# Shaping a nanobody's interface with a RelE/StbE family toxin

The target is a type II toxin-antitoxin system mRNA interferase toxin of the RelE/StbE family.

Target sequence: MKRPLLRSPAFVRAAQKLVKKNPDIIREFHSTLELLAENAFHPKLKTHKLKGKLEGSWACSVDYDLRILFDFVTFQGKEAILLLTLGTHKEVY

Starting nanobody, numbered sequentially along the chain: QLQLVESGGGLVQAGGSMRLSCAASRNIIVLFVGWHRQAPGKQRELVAKIYDEVPNYADSVKGRFTISRDNTKNTVYLQMNSLKVEDTAVYYCAAVTDNTLEQYWGQGTQVTVSS

Backbone model:
């Protein structure tokens, strides 16, 4: 099931900071976003529900440390993904 | 110092309605504001949260509860309809910041649903 990706302002700011600090990750980051839209539960993404302070949201993996935080939402009558922010393993868990 | 203040709790009969408010002491940048509840002897659970104007709900309250935001008042509301005895709990407002993912809690407000 393909879902639209909706970009929050917080996500855009986090992505801009990521690209500035670690430009080598750009290719993998974009590839991860494409895969997330195409199949959010693809095994490579390691998609999972979050607990604690981020309960109700989901994470998937870009690499060893970097996670994309997101919600499933309804947009124009269809299921979509709201991209909330980026976080390191330590920040998220 | 961010402070979150809940109000609107109290006693209501089953099938009734109640509106909770969460007022922030100042305008800060947050990722989301959410409502959690804790019944006696149970773990605290997320009920609803809102990012900007996009709500998300726990399955147990979908169709009965509505979260909304008044941007002019720094206030988030939880409208609770078709209340059930199992909705009895202390309801807490919480906010998570967008840059540090830090969480801030209110003091809680008691909601009691009688049969």
């Amino acid at each position: 099931m393909k879902r639209p990706l909706l970009r929050s302002p917080a996500f855009v700011r986090a992505a801009q900071k990521l690209v500035k600090k670690n430009p080598d990750i750009i290719r993998e980051f974009h590839s991860t976003l494409e895969l997330l839209a195409e199949n959010a539960f693809h095994p490579k993404l390691k998609t999972h529900k979050l607990k604690g302070k981020l309960e109700g949201s989901w994470a998937c993996s870009v690499d060893y440390d970097l996670r994309i935080l997101f919600d499933f939402v309804t947009f124009q009558g269809k299921e979509a993904i709201l991209l909330l922010t980026l976080g390191t393993h330590k920040e998220v868990y | 110092q961010l402070q979150l203040v809940e109000s609107g709790g109290g006693l209501v009969q089953a099938g009734g309605s109640m509106r909770l408010s969460c007022a922030a002491s100042r305008n800060i940048i947050v990722l989301f504001v959410g409502w959690h509840r804790q019944a006696p002897g149970k773990q605290r659970e997320l009920v609803a949260k809102i990012y900007d104007e996009v709500p998300n709900y726990a399955d147990s309250v979908k169709g009965r509860f509505t979260i909304s935001r008044d941007n002019t008042k720094n206030t988030v509301y939880l409208q609770m309809n078709s209340l059930k005895v199992e909705d009895t709990a202390v309801y807490y407002c919480a906010a998570v910041t967008d840059n540090t993912l830090e969480q801030y809690w209110g003091q809680g407000t008691q909601v009691t649903v009688s049969s």

All structures and binding changes here are computed rather than measured, and reflect how a structure prediction model rates each variant's interface.

## CDR3 and the target's Lys53 loop

The first step makes two mutations in the nanobody's CDR3, Val96Glu and Leu101Ile, and predicted affinity falls sharply. Originally, Val96 grazes the target's Lys53 and Leu54, while Leu101 rests on target Leu54 and Glu91 and hydrogen-bonds to Lys53 through its own backbone. The variant cannot be placed reliably, so neither mutation can be singled out, and the starting design stays.

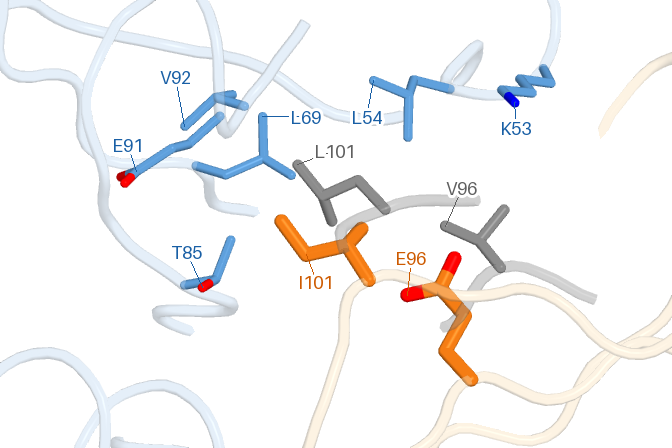
Leu101Ile and Val96Glu near target Lys53, Leu54 and Glu91, with old side chains in gray, new ones in orange and target residues in blue. Throughout, dashed lines are the polar contacts of just the one model drawn; a bond that most other predictions lack is treated as absent in the text.

Leu101Phe, tried alone, is predicted to be neutral. The ring trades contact with target Leu54 for Lys53 and Thr85, while the Glu91 contact and the backbone hydrogen bond persist. The exchange appears to be an even one, and leucine is retained.

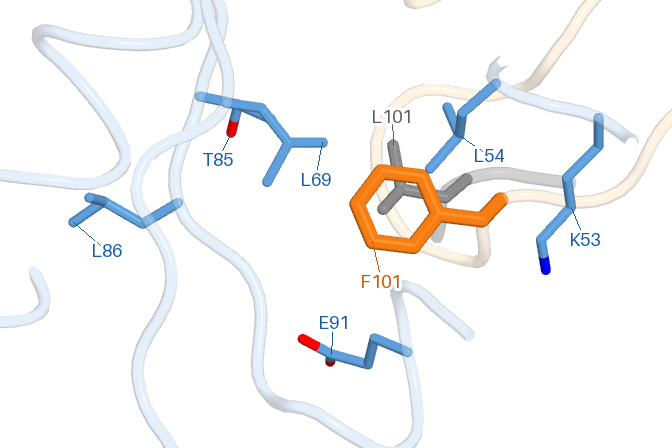
Leu101Phe among target Lys53, Leu54, Thr85 and Glu91.

With Tyr51Trp in CDR2 and Gln103Asp in CDR3, the nanobody is predicted to bind worse. Tyr51 had covered the target's Ser8, Pro9, Leu82 and Leu84, and Gln103 had leaned on its Lys53. Tryptophan may be too bulky, but without a dependable bound structure that remains a guess. Both mutations are dropped.

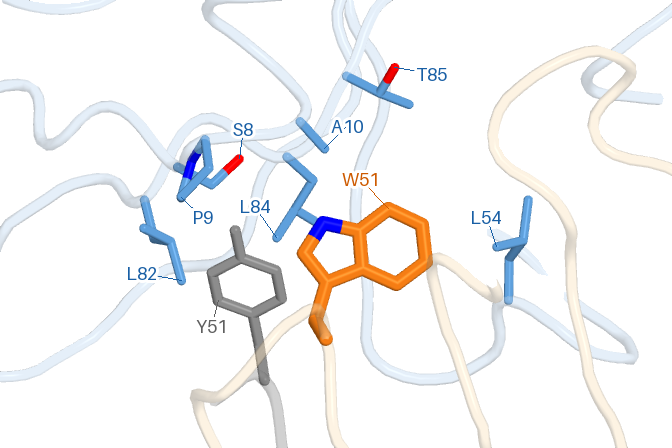
Tyr51Trp beside target Ser8, Pro9, Leu82 and Leu84.

Asp98Ser, in CDR3, leaves predicted affinity about the same. Aspartate sits against Ala10 and forms a salt bridge with Arg13, both in a target helix, whereas serine hardly reaches either. The bridge seems to add little, as is common when water competes for the charges. Asp98 stays.

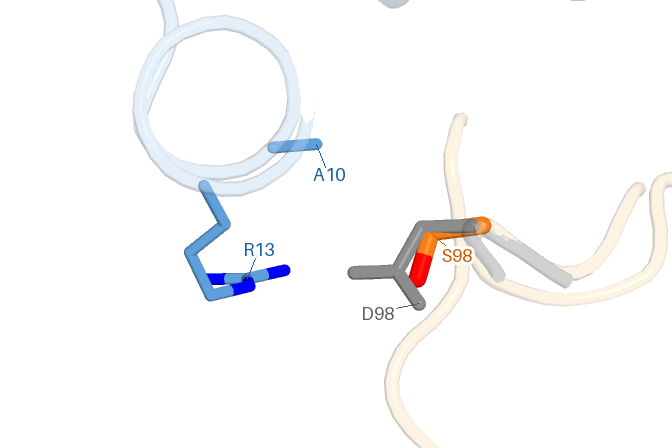
Asp98Ser facing target Ala10 and Arg13.

Pairing Phe32Tyr in CDR1 with Lys49Thr in CDR2 is expected to reduce affinity greatly. Phe32 lies against target Leu54, and Lys49 touches target Gly56, hydrogen-bonds to Ser57 and forms a salt bridge with Asp71. A short, uncharged threonine probably cannot do the same, though the variant has no trustworthy placement and tyrosine's hydroxyl could also contribute. Neither is kept.

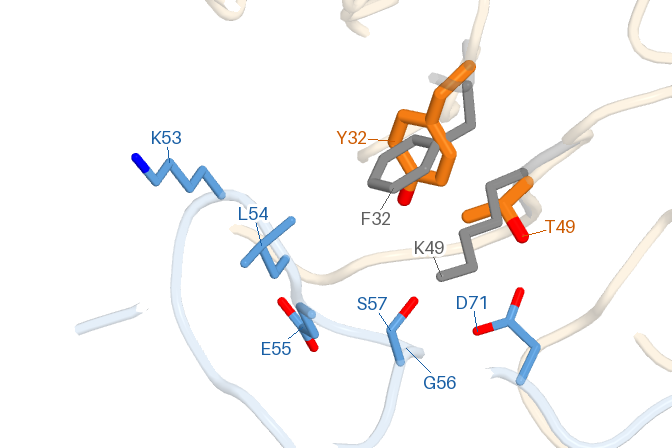
Lys49Thr and Phe32Tyr, laid onto the earlier design's pose, near target Leu54, Gly56, Ser57 and Asp71.

## Around the target's Asp71 and Leu84

Tyr51Thr in CDR2 and Val96Thr in CDR3 together give a design that is predicted to bind far better. Thr51 gives up the target's Ser8 and Pro9, stays against Leu82 and Leu84, and gains a hydrogen bond to Asp71. Thr96 hydrogen-bonds to the backbone of target Lys53, a residue that valine only brushed.

Threonine offers a hydroxyl and a methyl group in a small volume, which plausibly suits sites where polar groups lie beside leucines. The credit cannot be divided between the mutations, and both enter the best design so far.

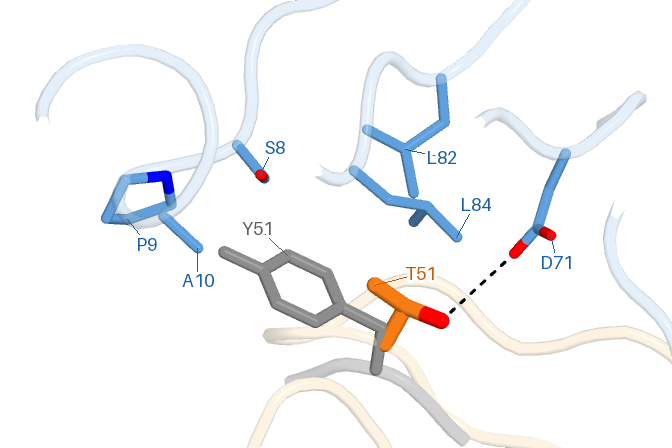
Tyr51Thr with target Ser8, Pro9, Asp71, Leu82 and Leu84.

On this new background, Leu31Trp in CDR1 is predicted to be strongly deleterious. Leucine nestles against Leu84 and Thr85 on a target strand, and with tryptophan no convincing complex emerges. The site may lack room for the large indole ring, and Leu31 remains.

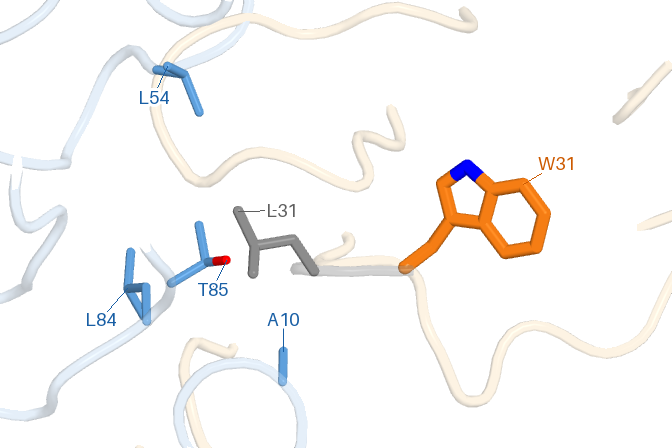
Leu31Trp, overlaid on the earlier design's pose, beside target Leu84 and Thr85.

The CDR2 mutation Asn56Val is expected to make little difference to affinity. Asparagine's hydrogen bond to the backbone of target Phe72 gives way to valine's packing against target Asp71. The loss and gain may roughly cancel, and the mutation is not adopted.

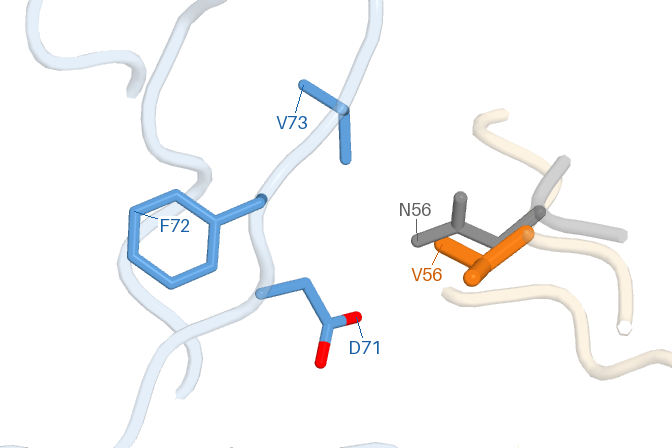
Asn56Val alongside target Asp71, Phe72 and Val73.

The next step combines Leu31Tyr with Lys49Arg, and the result is expected to be a much weaker binder. In the best design so far, Leu31 meets target Leu84 and Thr85, while Lys49 bonds with the target's Gly56 backbone, Ser57 and Asp71. The variant's position is uncertain, but a ring at 31 may again crowd the site, or arginine may supply the charge in an unsuitable shape. Both are discarded.

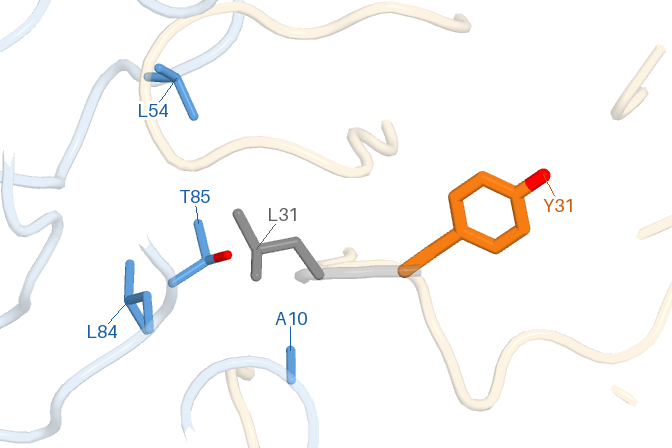
Leu31Tyr, placed on the earlier design's pose, near target Ala10, Leu54, Leu84 and Thr85.

When Thr51Asn is paired with Asp98Lys, predicted affinity falls. Asn51 still touches target Leu82 and Leu84 but lacks the hydrogen bond to Asp71. Lys98 keeps contact with target Ala10 but brings a positive charge close to Arg13, and repulsion may cost more than simply removing a salt bridge. Either mutation could be responsible, and neither carries forward.

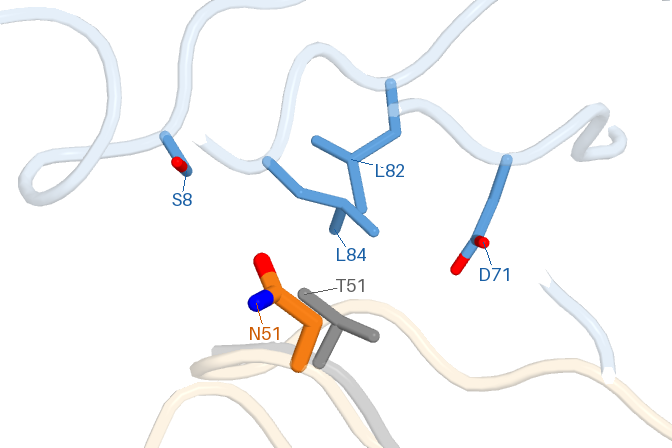
Thr51Asn near target Asp71, Leu82 and Leu84.

## The surface around the target's Leu82

Val54Phe, in CDR2, is expected to enhance affinity. Valine reaches the target's Val73 and Leu82, and phenylalanine extends that contact to Leu6 and Phe75. These strand residues form a hydrophobic patch, which the ring probably shields from water more fully. Elsewhere, the nanobody's Lys49 settles against target Gly56, and its Asp52 eases away from target Pro9. Phe54 joins the best design so far.

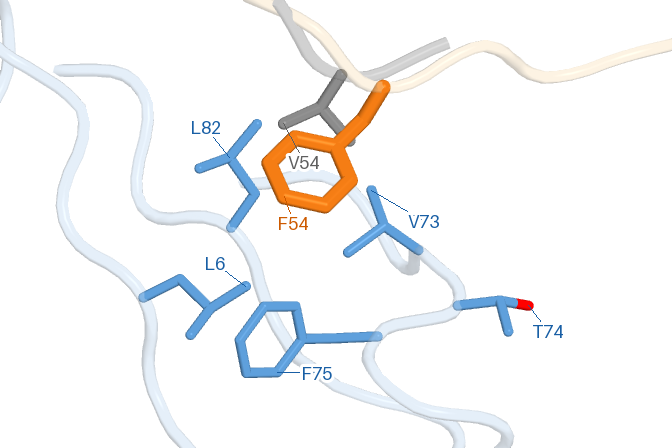
Val54Phe against target Leu6, Val73, Phe75 and Leu82.

A variant carrying Leu31Asn and Asp98Val is predicted to bind much worse. Where leucine pressed on target Leu84 and Thr85, Asn31 only skims Ala10 and Leu84. Val98 leaves the target's Ala10 and Arg13 for Leu54 and Thr85. Other CDR3 contacts change too: Gln103 replaces Thr96 in bonding to the target's Lys53 backbone, and Leu101 stops packing against that lysine. Lost hydrophobic contact at 31 and a disturbed CDR3 are both plausible causes, and the pair is set aside.

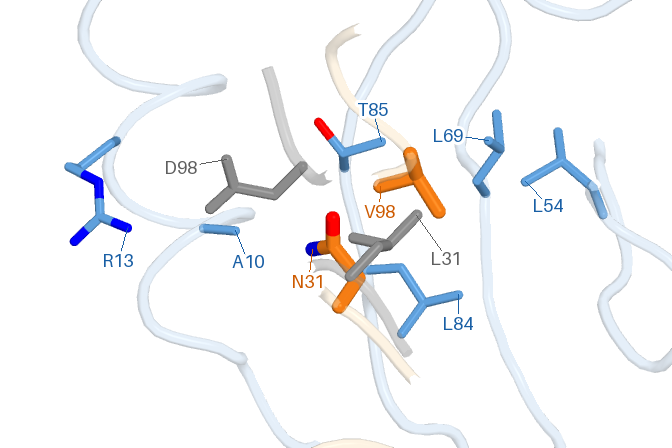
Asp98Val and Leu31Asn with target Ala10, Arg13, Leu54, Leu84 and Thr85.

Asp52Leu, in CDR2, is predicted to be beneficial. Aspartate makes only glancing contact with target Pro9, whereas leucine lies against Ser8, Pro9 and Leu82. The nanobody's Phe32 also gains contact with target Leu84. This largely nonpolar surface seems to suit a hydrocarbon side chain better than a carboxylate, and Leu52 is carried forward.

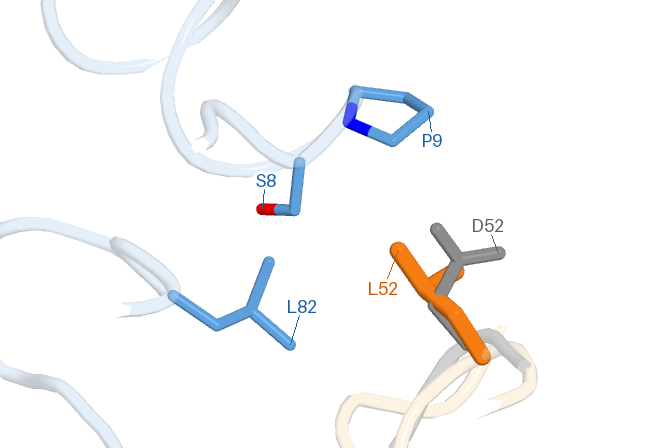
Asp52Leu next to target Ser8, Pro9 and Leu82.

Phe54Val restores the earlier residue at 54, and predicted affinity drops steeply. Contact with target Leu6 and Phe75 disappears, and the nanobody's Leu52 loses its hold on target Leu82. This suggests that the ring both covers the patch and supports its neighbor, which could explain why the loss exceeds the earlier gain. Phe54 stays.

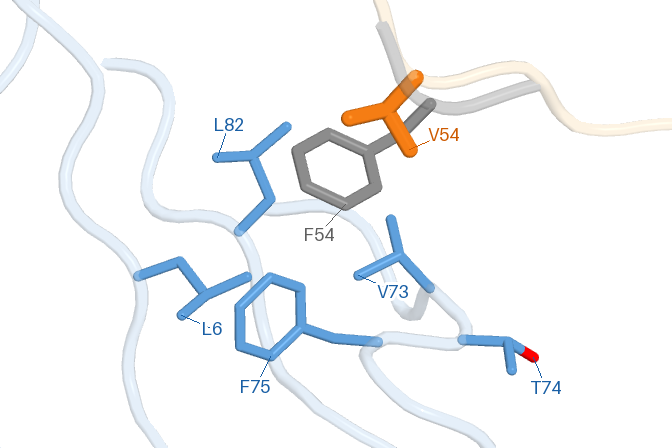
Phe54Val facing target Leu6, Val73, Phe75 and Leu82.

## The polar contacts of CDR2 and CDR3

Together, Thr51Asn and Asn56Ser are expected to reduce affinity substantially. Asn51 again meets target Leu82 and Leu84 without bonding to Asp71. Ser56 loses the bond to the target's Phe72 backbone and finds no lasting partner, while the nanobody's Phe32 slips off Leu84. Since valine was tolerated at 56, suspicion leans toward position 51, although this step does not isolate it. The best design so far is unchanged.

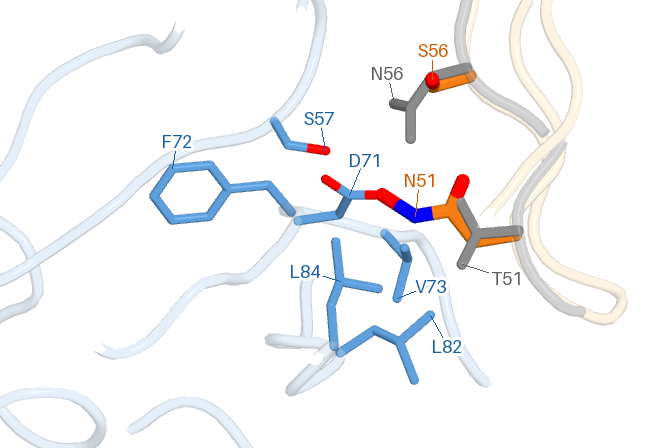
Thr51Asn and Asn56Ser near target Asp71, Phe72, Leu82 and Leu84.

Phe54Trp with Thr96Ile is expected to yield a far weaker binder. Tryptophan keeps phenylalanine's partners and adds target Thr74, while Ile96 touches target Lys53 but has no hydroxyl to bond with its backbone. The nanobody also loses the packing of Phe32 on target Leu84 and of Leu52 on target Leu82, along with Lys49's bond to the target's Gly56 backbone. These scattered losses seem to outweigh the wider contact at 54, and both mutations are left behind.

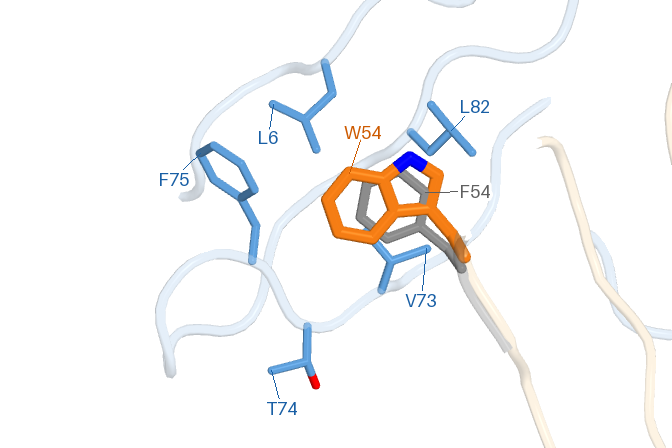
Phe54Trp among target Leu6, Val73, Thr74, Phe75 and Leu82.

The combination of Lys49His and Leu101Gln is predicted to be highly deleterious. Histidine is shorter than lysine and usually uncharged, so it may fail to engage the target's Gly56, Ser57 and Asp71. Glutamine puts a polar amide where leucine rested on target Lys53, Leu54 and Glu91. No reliable complex is available to separate these explanations, and neither mutation is kept.

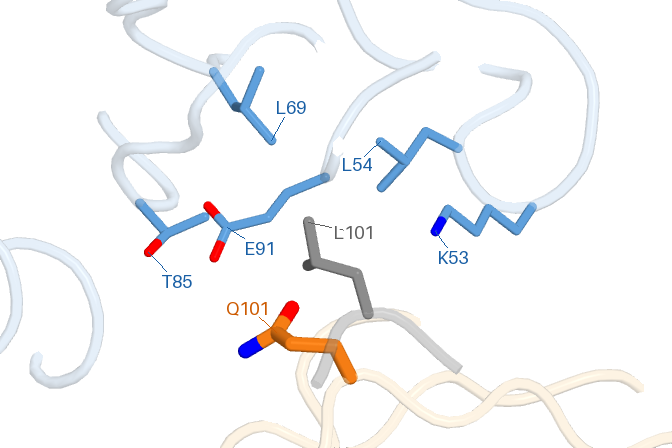
Leu101Gln, superimposed on the earlier design's pose, near target Lys53, Leu54 and Glu91.

## The whole interface

The best design overall carries Tyr51Thr, Asp52Leu, Val54Phe and Val96Thr. It is predicted to bind far better than the starting nanobody, and its interface is modelled with confidence.

Final sequence: QLQLVESGGGLVQAGGSMRLSCAASRNIIVLFVGWHRQAPGKQRELVAKITLEFPNYADSVKGRFTISRDNTKNTVYLQMNSLKVEDTAVYYCAATTDNTLEQYWGQGTQVTVSS

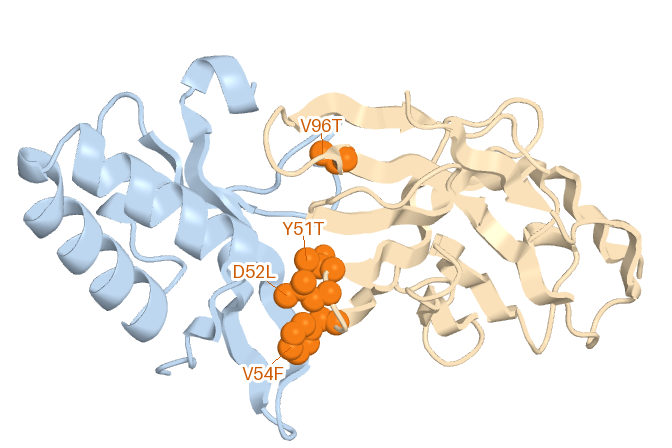
The final complex, with the target in pale blue, the nanobody in pale orange and the side chains that differ from the start as orange spheres.

Against this target, the predictions favor hydrophobic coverage from CDR2: phenylalanine at 54 over the target's Leu6, Val73, Phe75 and Leu82, and leucine at 52 beside its Ser8 and Pro9. Single mutations support both choices. They also favor threonines at 51 and 96, introduced only as a pair, which hydrogen-bond to target Asp71 and the Lys53 backbone.

The nanobody's Leu31 is best kept against target Leu84 and Thr85. Its Lys49 also appears worth preserving for the bonds to target Gly56, Ser57 and Asp71, though it was never changed alone. There is more freedom at 56, 98 and 101, where valine, serine and phenylalanine, respectively, are predicted to be neutral.

The predictions most directly disfavor tryptophan at 31 and a return to valine at 54. With less certainty, because the mutations came in pairs, they argue against tyrosine or asparagine at 31, replacing Lys49, removing the hydroxyl at 51 or 96, enlarging 54 to tryptophan, and placing a positive charge beside the target's Arg13.